The target is a Duf167 domain protein from Sordariomycetes fungi. Its binding site is a face of β-strands, largely hydrophobic in the middle and bordered by loops carrying charged residues.

Target sequence: MAAVLRYVSHARASATGTLFVLCHVRPRASKIREGVTAVTDDAVEICVSAPPRNGESNKAVIDVLHKALDIPKSRIEVFHGKKSRDKVIAVTGMSEREHETEDLVERMHHLLTQAVLKGKEP

The starting binder is an 83-residue miniprotein that meets this face mainly through its first helix: SEEEEKDEIIDRLKYELVAIALLAQRAKRMGKEDRKELEESYREDGKKLGKKIRKEIKKNKKDKAFVKAAKKIMKGLKKILDQ

Predicted complex (target, then binder):
Amino acid sequence: MAAVLRYVSHARASATGTLFVLCHVRPRASKIREGVTAVTDDAVEICVSAPPRNGESNKAVIDVLHKALDIPKSRIEVFHGKKSRDKVIAVTGMSEREHETEDLVERMHHLLTQAVLKGKEP
Amino acid sequence: SEEEEKDEIIDRLKYELVAIALLAQRAKRMGKEDRKELEESYREDGKKLGKKIRKEIKKNKKDKAFVKAAKKIMKGLKKILDQ
Repeated sequence: MAAVLRYVSHARASATGTLFVLCHVRPRASKIREGVTAVTDDAVEICVSAPPRNGESNKAVIDVLHKALDIPKSRIEVFHGKKSRDKVIAVTGMSEREHETEDLVERMHHLLTQAVLKGKEP
Repeated sequence: SEEEEKDEIIDRLKYELVAIALLAQRAKRMGKEDRKELEESYREDGKKLGKKIRKEIKKNKKDKAFVKAAKKIMKGLKKILDQ
């Protein structure tokens, strides 16, 4: 759990921070299979139908996480690995007190797991 | 403001370190053949981060709090790259 999600608070305002999500992305999947397919100790597994070029795969990953986490796309970015299947995603503007960061991480992990269990929702 | 710029720099350095740490952790769980490309990538990024941190320390050498924060990040980076 902690291995694939990590929260980092801002230097100036510890009440807010950024959540980092380690993803492994499989491009060129069918649209029916688009979504979060597994949450493991190794990575959050994501399938997208977009090809792995010109940022299309990255845009699709952001859309999947937007739907799974119920967080606006403007707060989700591919922080590292834009040209790689192994991507680190940053989710910004997370408003939690530092001592409550473990609850935030567990809540986000739960949402990702729910996305897997519901199959492929819109 | 200059203080806000310095805080943003430290935040960005921390974020880069966290990304490298996550990729290194994933690489440890991969088979030897699969991990090579990922290790080369994050180690290259780690070397670049190290140069950036040293540059910021030199640029801000009179700001003791800034230097202390940057050196802590560098220490974390060295632990990852020495694995």

All structures and binding effects here come from computation, not experiment. Edits always refer to the binder, and each variant is compared with the working design, the best so far.

In what direction, if any, would L22T and R26D move binding? Binder Leu22 skims the strands, while Arg26 lies against target Leu22, His24 and Ala43 and pairs with Asp86. Sharply downward, the prediction says. No reliable pose emerges, plausibly in part because the new aspartate would face the target's acidic Asp42 and Asp86.

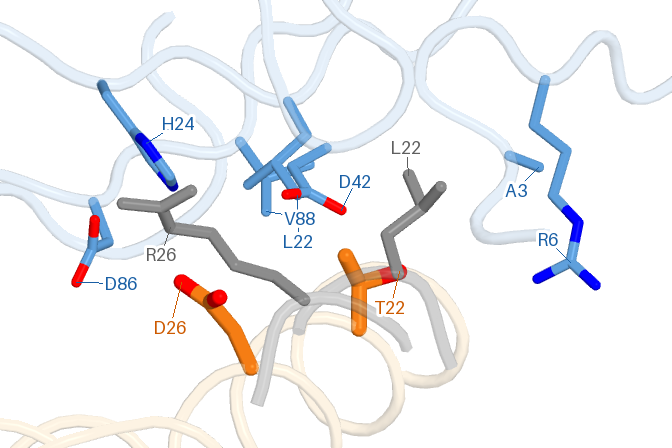
R26D and L22T (old side chains gray, new orange) with target Leu22, His24, Asp42 and Asp86 (blue). Throughout, dashed lines are the polar contacts of just the one model drawn; only those that persist from model to model count as bonds in the text.

So if I introduce E16W and S41M, does binding go down? Binder Glu16 rests on target Phe79, and Ser41, on the second helix, grazes target His80. No, predicted binding goes up, and both edits enter the working design. Trp16 spans target Phe79 and His80, while Met41 makes only light contact. Broader aromatic packing may help, though neither edit is tested alone.

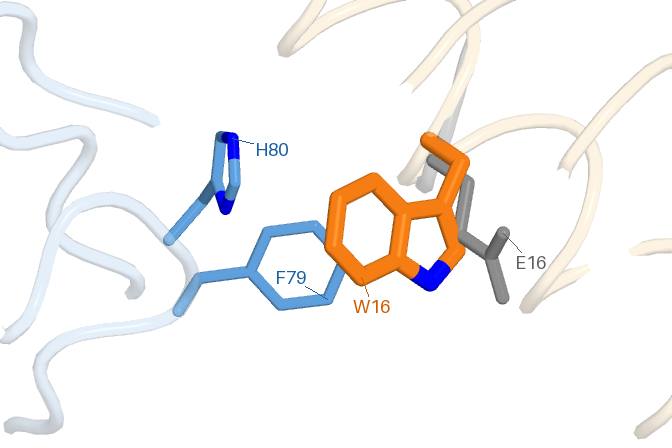
E16W with target Phe79 and His80.

Is the D7S, L38I variant predicted to bind better or worse than the working design? Binder Asp7 touches target Ala11 and forms a salt bridge with Arg12; second-helix Leu38 meets target Asp86. Far worse, as modelled. Ile38 keeps its contact, but Ser7 only leans on target Arg12, so the lost charge pair is the likelier cause.

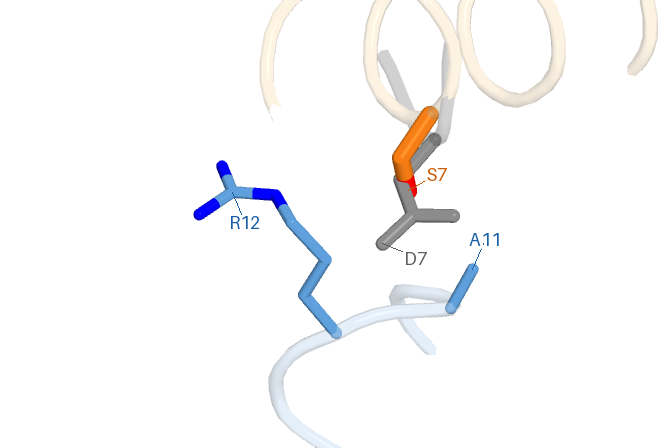
D7S with target Ala11 and Arg12.

How would Y15V and Q25N change the interaction? Binder Tyr15 covers target Val8, Thr18, Phe20 and Phe79, and Gln25 hydrogen-bonds to target Arg6 and the Ala3 backbone. They are predicted to weaken it greatly. Val15 reaches only the two phenylalanines and Asn25 holds no lasting contact, suggesting that the shorter side chains lack reach.

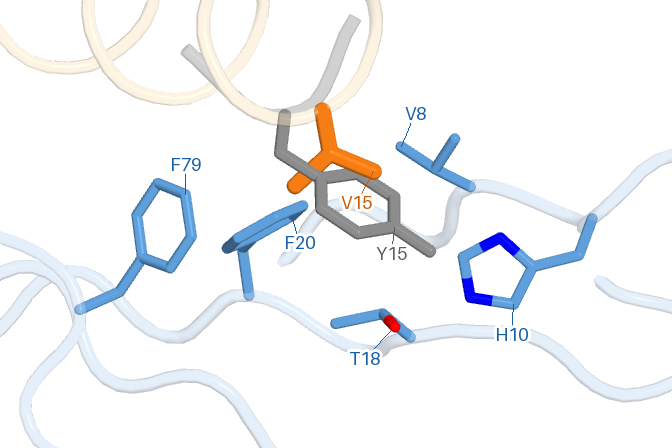
Y15V with target Val8, Thr18, Phe20 and Phe79.

Which way, if any, would V18R and L23M move binding? Binder Val18 sits on target Arg6, Val8 and Phe20, and Leu23 on target Val88. Steeply downward in the model, with no dependable pose. An arginine would probably crowd this patch and repel target Arg6.

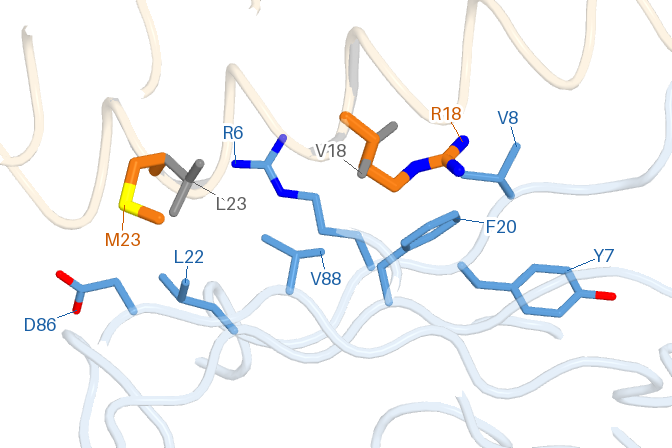
V18R and L23M, laid onto the earlier design's pose, with target Arg6, Val8, Phe20 and Val88.

If I introduce V18Q and L22M, does binding go down? Binder Val18 occupies that same patch, and Leu22 touches the target's Val4, Arg6 and Leu22. Yes, predicted binding drops a long way. Both positions keep their partners and Met22 adds target Phe20, but binder Trp16 loses target Phe79. Partly burying a polar amide at position 18 may be costly.

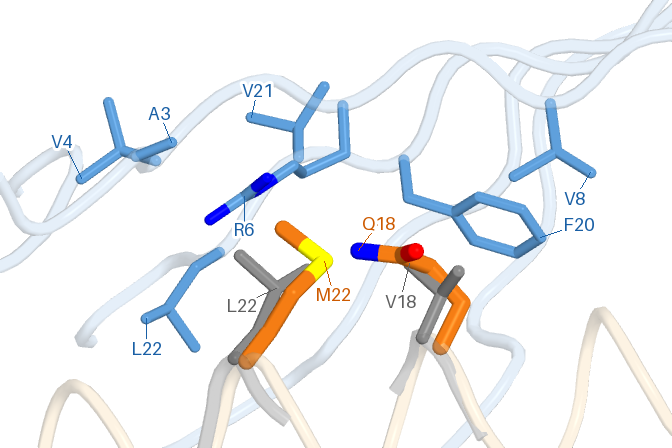
L22M and V18Q with target Val4, Arg6, Val8, Phe20 and Leu22.

Would the Y15E, W16E variant be expected to bind better or worse? Binder Tyr15 and Trp16 together cover target Val8, Thr18, Phe20, Phe79 and His80. Neither; predicted binding is about the same, and the working design stands. Glu15 still meets target Val8 and Phe20 and hydrogen-bonds to His10 and Thr18, while Glu16 touches target Phe79. The new bonds may offset the lost rings.

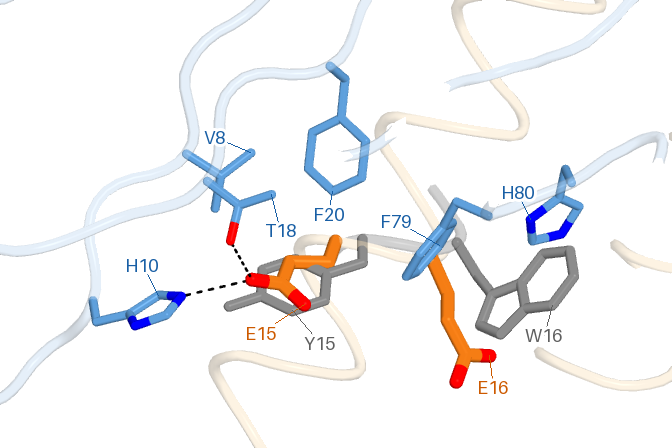
Y15E and W16E with target His10, Thr18, Phe20, Phe79 and His80.

How would E4D and D7P change the interaction? Binder Glu4 and Asp7 both lie against target Arg12, the latter in a salt bridge. They are expected to weaken it severely. Asp4 has no stable partner, and Pro7 touches the arginine without pairing with its charge. Proline may also distort the helix.

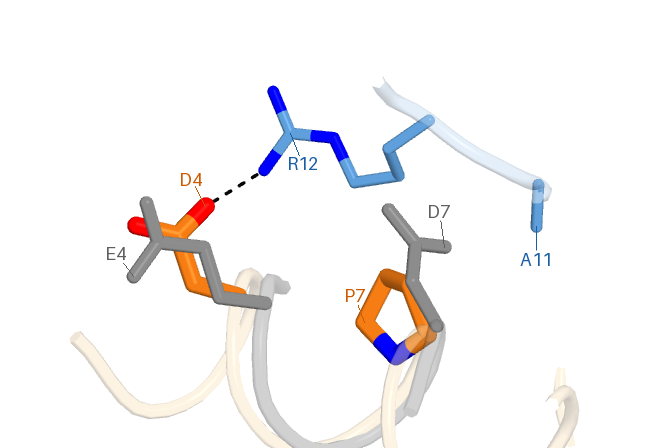
D7P and E4D with target Ala11 and Arg12.

In what direction would E4D with V18Q move binding? Binder Glu4 touches target Arg12, and Val18 covers target Arg6, Val8 and Phe20. Far downward, by prediction, with no trustworthy pose. Each edit has now appeared in two poor variants, which casts suspicion on both without isolating either.

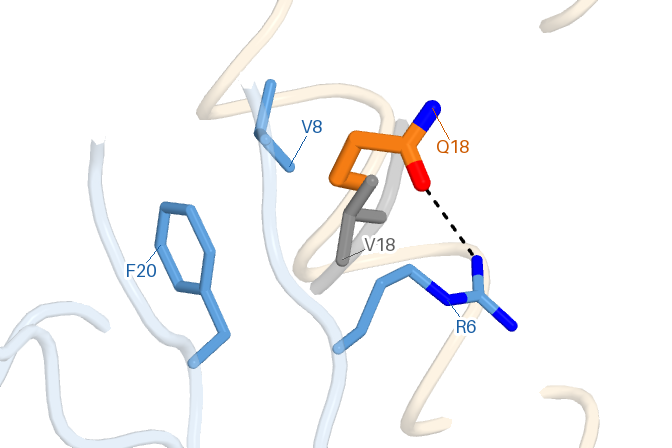
V18Q with target Arg6, Val8 and Phe20.

So if I introduce E3Q and L38I, does binding fall? Binder Glu3 brushes target Arg12, and Leu38 rests on target Asp86. No, it holds steady in the model, and neither edit is kept. Gln3 makes no lasting contact, and Ile38 still meets the aspartate. This points to D7S as the source of the earlier loss alongside L38I.

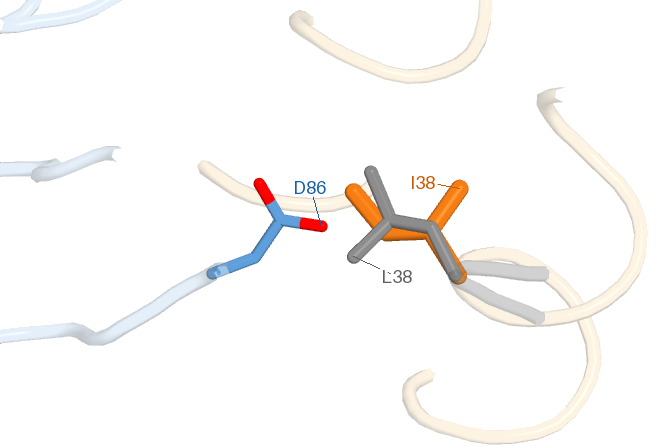
L38I with target Asp86.

Is the L22I, Q25H variant predicted to bind better or worse? Binder Leu22 contacts target Val4, Arg6 and Leu22, and Gln25 bonds to target Ala3 and Arg6. Much worse, the computation suggests, and the binder finds no convincing placement. Altered branching or lost hydrogen bonds could be responsible.

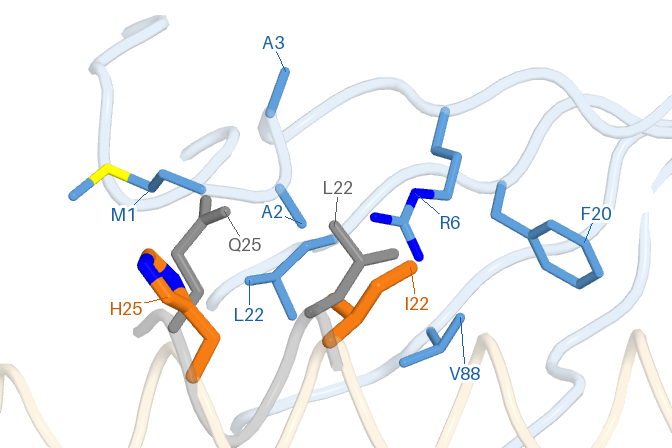
L22I and Q25H with target Ala3, Arg6, Phe20 and Leu22.

How would E3F and M41K change the interaction? Binder Glu3 just reaches target Arg12, and Met41 skims target His80, Ser84 and Asp86. They are predicted to weaken it. Both new side chains remain peripheral, but binder Trp16 loses target Phe79 and His80, so the lysine may disturb nearby packing.

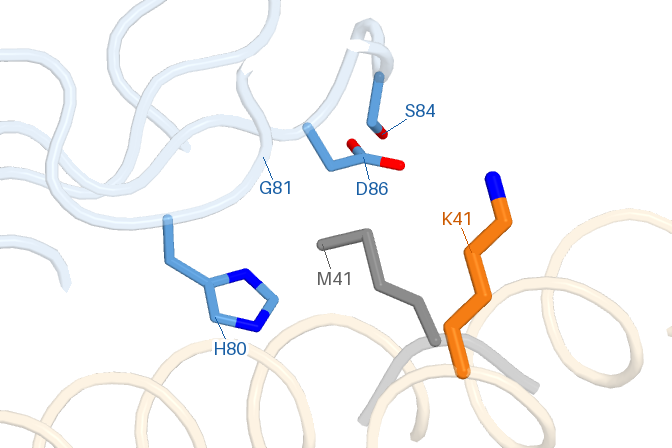
M41K with target His80, Ser84 and Asp86.

Which way would Q25E and R26L move binding? Binder Gln25 bonds to target Ala3 and Arg6, while Arg26 lies across target Leu22, His24 and Ala43 and pairs with Asp86. Strongly downward, as computed, leaving no reliable pose. Leucine, like aspartate earlier, cannot form that salt bridge, which probably contributes.

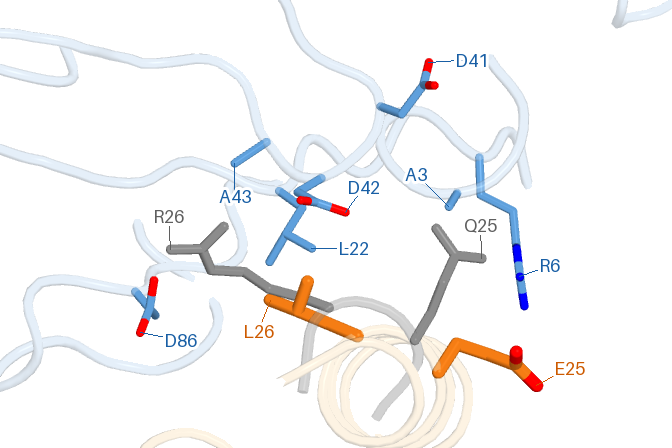
R26L and Q25E with target Ala3, Arg6, Leu22 and Asp86.

If I introduce D11V and D45A, does binding go down? Binder Asp11 hydrogen-bonds to target His10 and the Ala11 backbone, and second-helix Asp45 to target His80. No, predicted binding rises, and both edits join the working design. Val11 rests on target His10, Ala45 hardly reaches target His80, and binder Glu3 and Arg29 gain salt bridges to target Arg12 and Asp41, respectively. Perhaps stripping water from the aspartates costs more than their bonds repay.

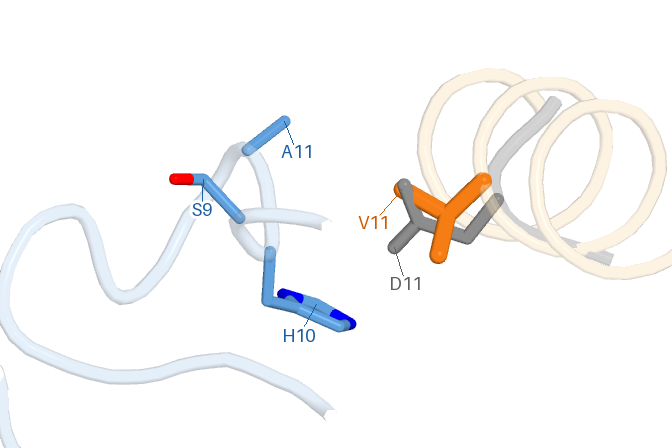
D11V with target Ser9, His10 and Ala11.

Would the V18T, M41S variant be expected to bind better or worse than this working design? Binder Val18 sits on target Arg6, Val8 and Phe20, and Met41 now presses on target His80 and Ser84. Neither, by prediction, so the edits are left out. Thr18 keeps all of valine's partners, probably because it shares its shape, and Ser41 hydrogen-bonds to target His80.

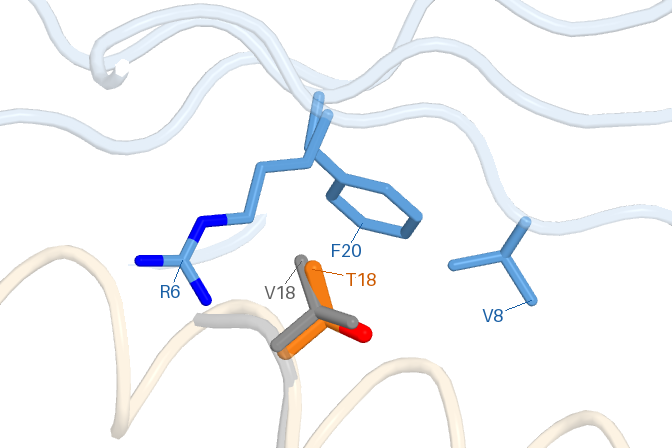
V18T with target Arg6, Val8 and Phe20.

How would A19K and R29K change the interaction? Binder Ala19 nestles against target Phe79 and Val88, and Arg29 pairs with target Asp41 and Asp42. The model has it weakening drastically, with no clear pose. Position 29 stays positive, so the likelier problem is a long, charged lysine in alanine's small hydrophobic space.

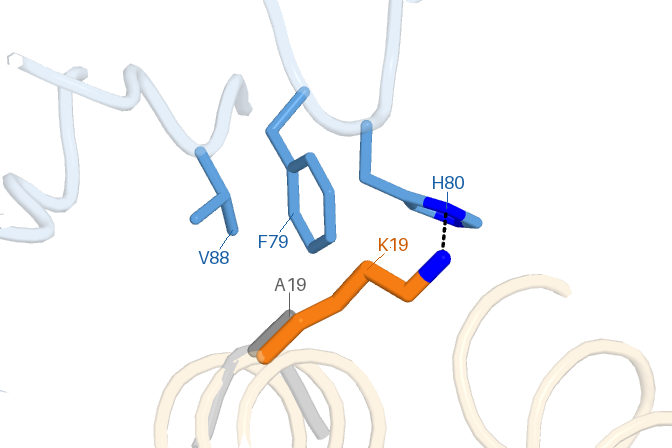
A19K with target Phe79, His80 and Val88.

In what direction would E8L and L22I move binding? Binder Glu8 grazes target His10, and Leu22 fits among target Val4, Arg6, Phe20 and Leu22. The predicted move is sharply downward. Leu8 stays marginal, Ile22 retains only target Leu22, and binder Gln25 loses its bond to target Arg6. Branching next to the backbone seems to fit poorly here, consistent with the earlier L22I variant.

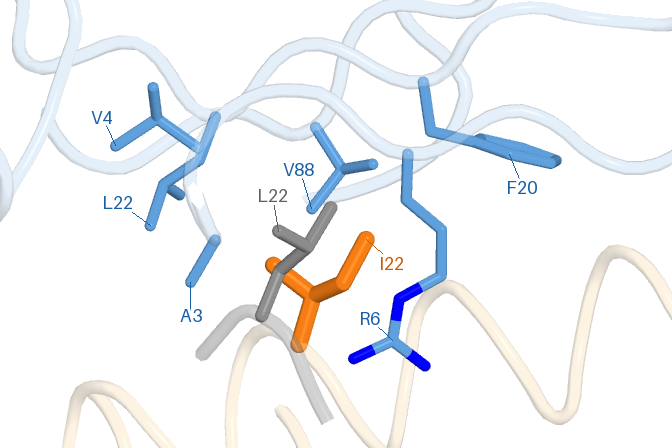
L22I with target Val4, Arg6, Phe20 and Leu22.

So if I introduce E3D and V11I, does binding drop? Binder Glu3 pairs with target Arg12, and Val11 touches target His10. No, it is expected to hold steady, and the working design is unchanged. Asp3 loses the salt bridge and Ile11 shifts to target Val8, suggesting some latitude at this edge.

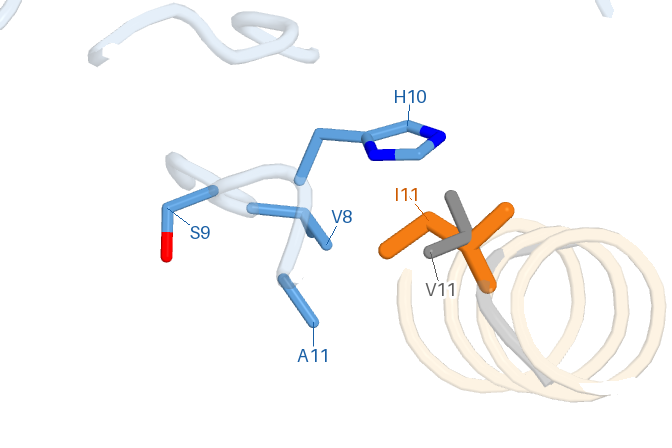
V11I with target Val8 and His10.

Is the L23M, R29Q variant predicted to bind better or worse? Binder Leu23 meets target Val88, and Arg29 pairs with target Asp41 and Asp42. About the same in the model, so neither edit is adopted. Met23 adds target His80, Asp86 and Lys87, and Gln29 hydrogen-bonds to target Asp42, possibly balancing the lost salt bridges. Tolerance of methionine here points to V18R as the trouble in their earlier pairing.

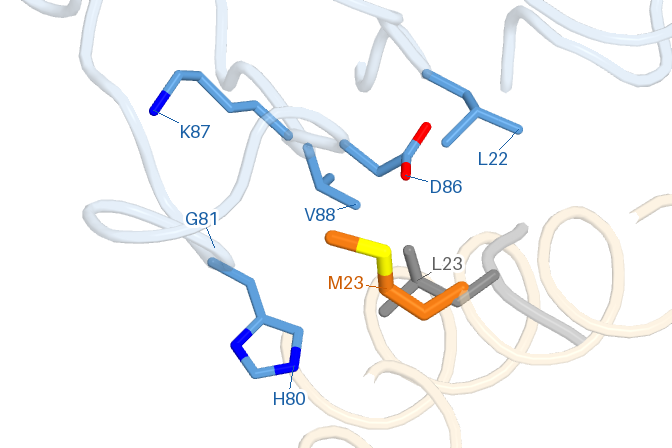
L23M with target His80, Asp86, Lys87 and Val88.

The best design overall carries D11V, E16W, S41M and D45A, and is predicted to bind far better than the start: SEEEEKDEIIVRLKYWLVAIALLAQRAKRMGKEDRKELEEMYREAGKKLGKKIRKEIKKNKKDKAFVKAAKKIMKGLKKILDQ

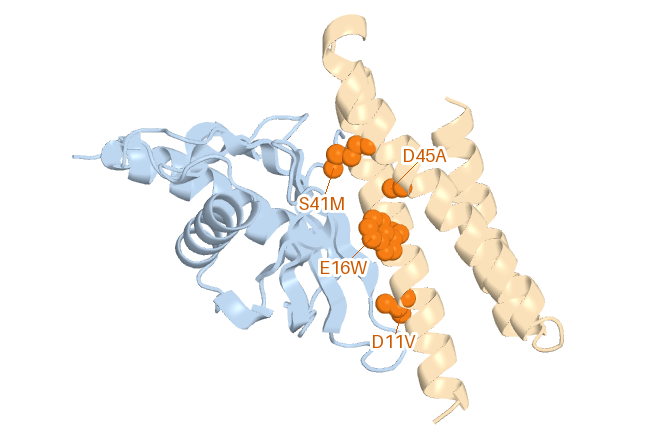
The final complex, with the target pale blue, the binder pale orange and side chains that differ from the start as orange spheres.

What, then, does this target want from a binder? The predictions favor a helix that lays closely fitting hydrophobic side chains across the strands: a compact valine or threonine at binder position 18, a small alanine at 19 and leucine at 22. Binder Tyr15 and Trp16 cover the area around target Phe20 and Phe79, although a pair of glutamates does about as well. Nonpolar residues at 11 and 45 are jointly favored over aspartates, and positions 3, 23 and 38 accept conservative changes.

Around that core, the predictions favor binder Asp7 against target Arg12, Gln25 within reach of target Arg6, and Arg26 against target Asp86. They argue against long polar or charged residues at 18 and 19, valine at 15, isoleucine or threonine at 22, a shortened Glu4, and losing the charge at 7 or 26. Because the edits come in pairs, each single-position preference remains an inference.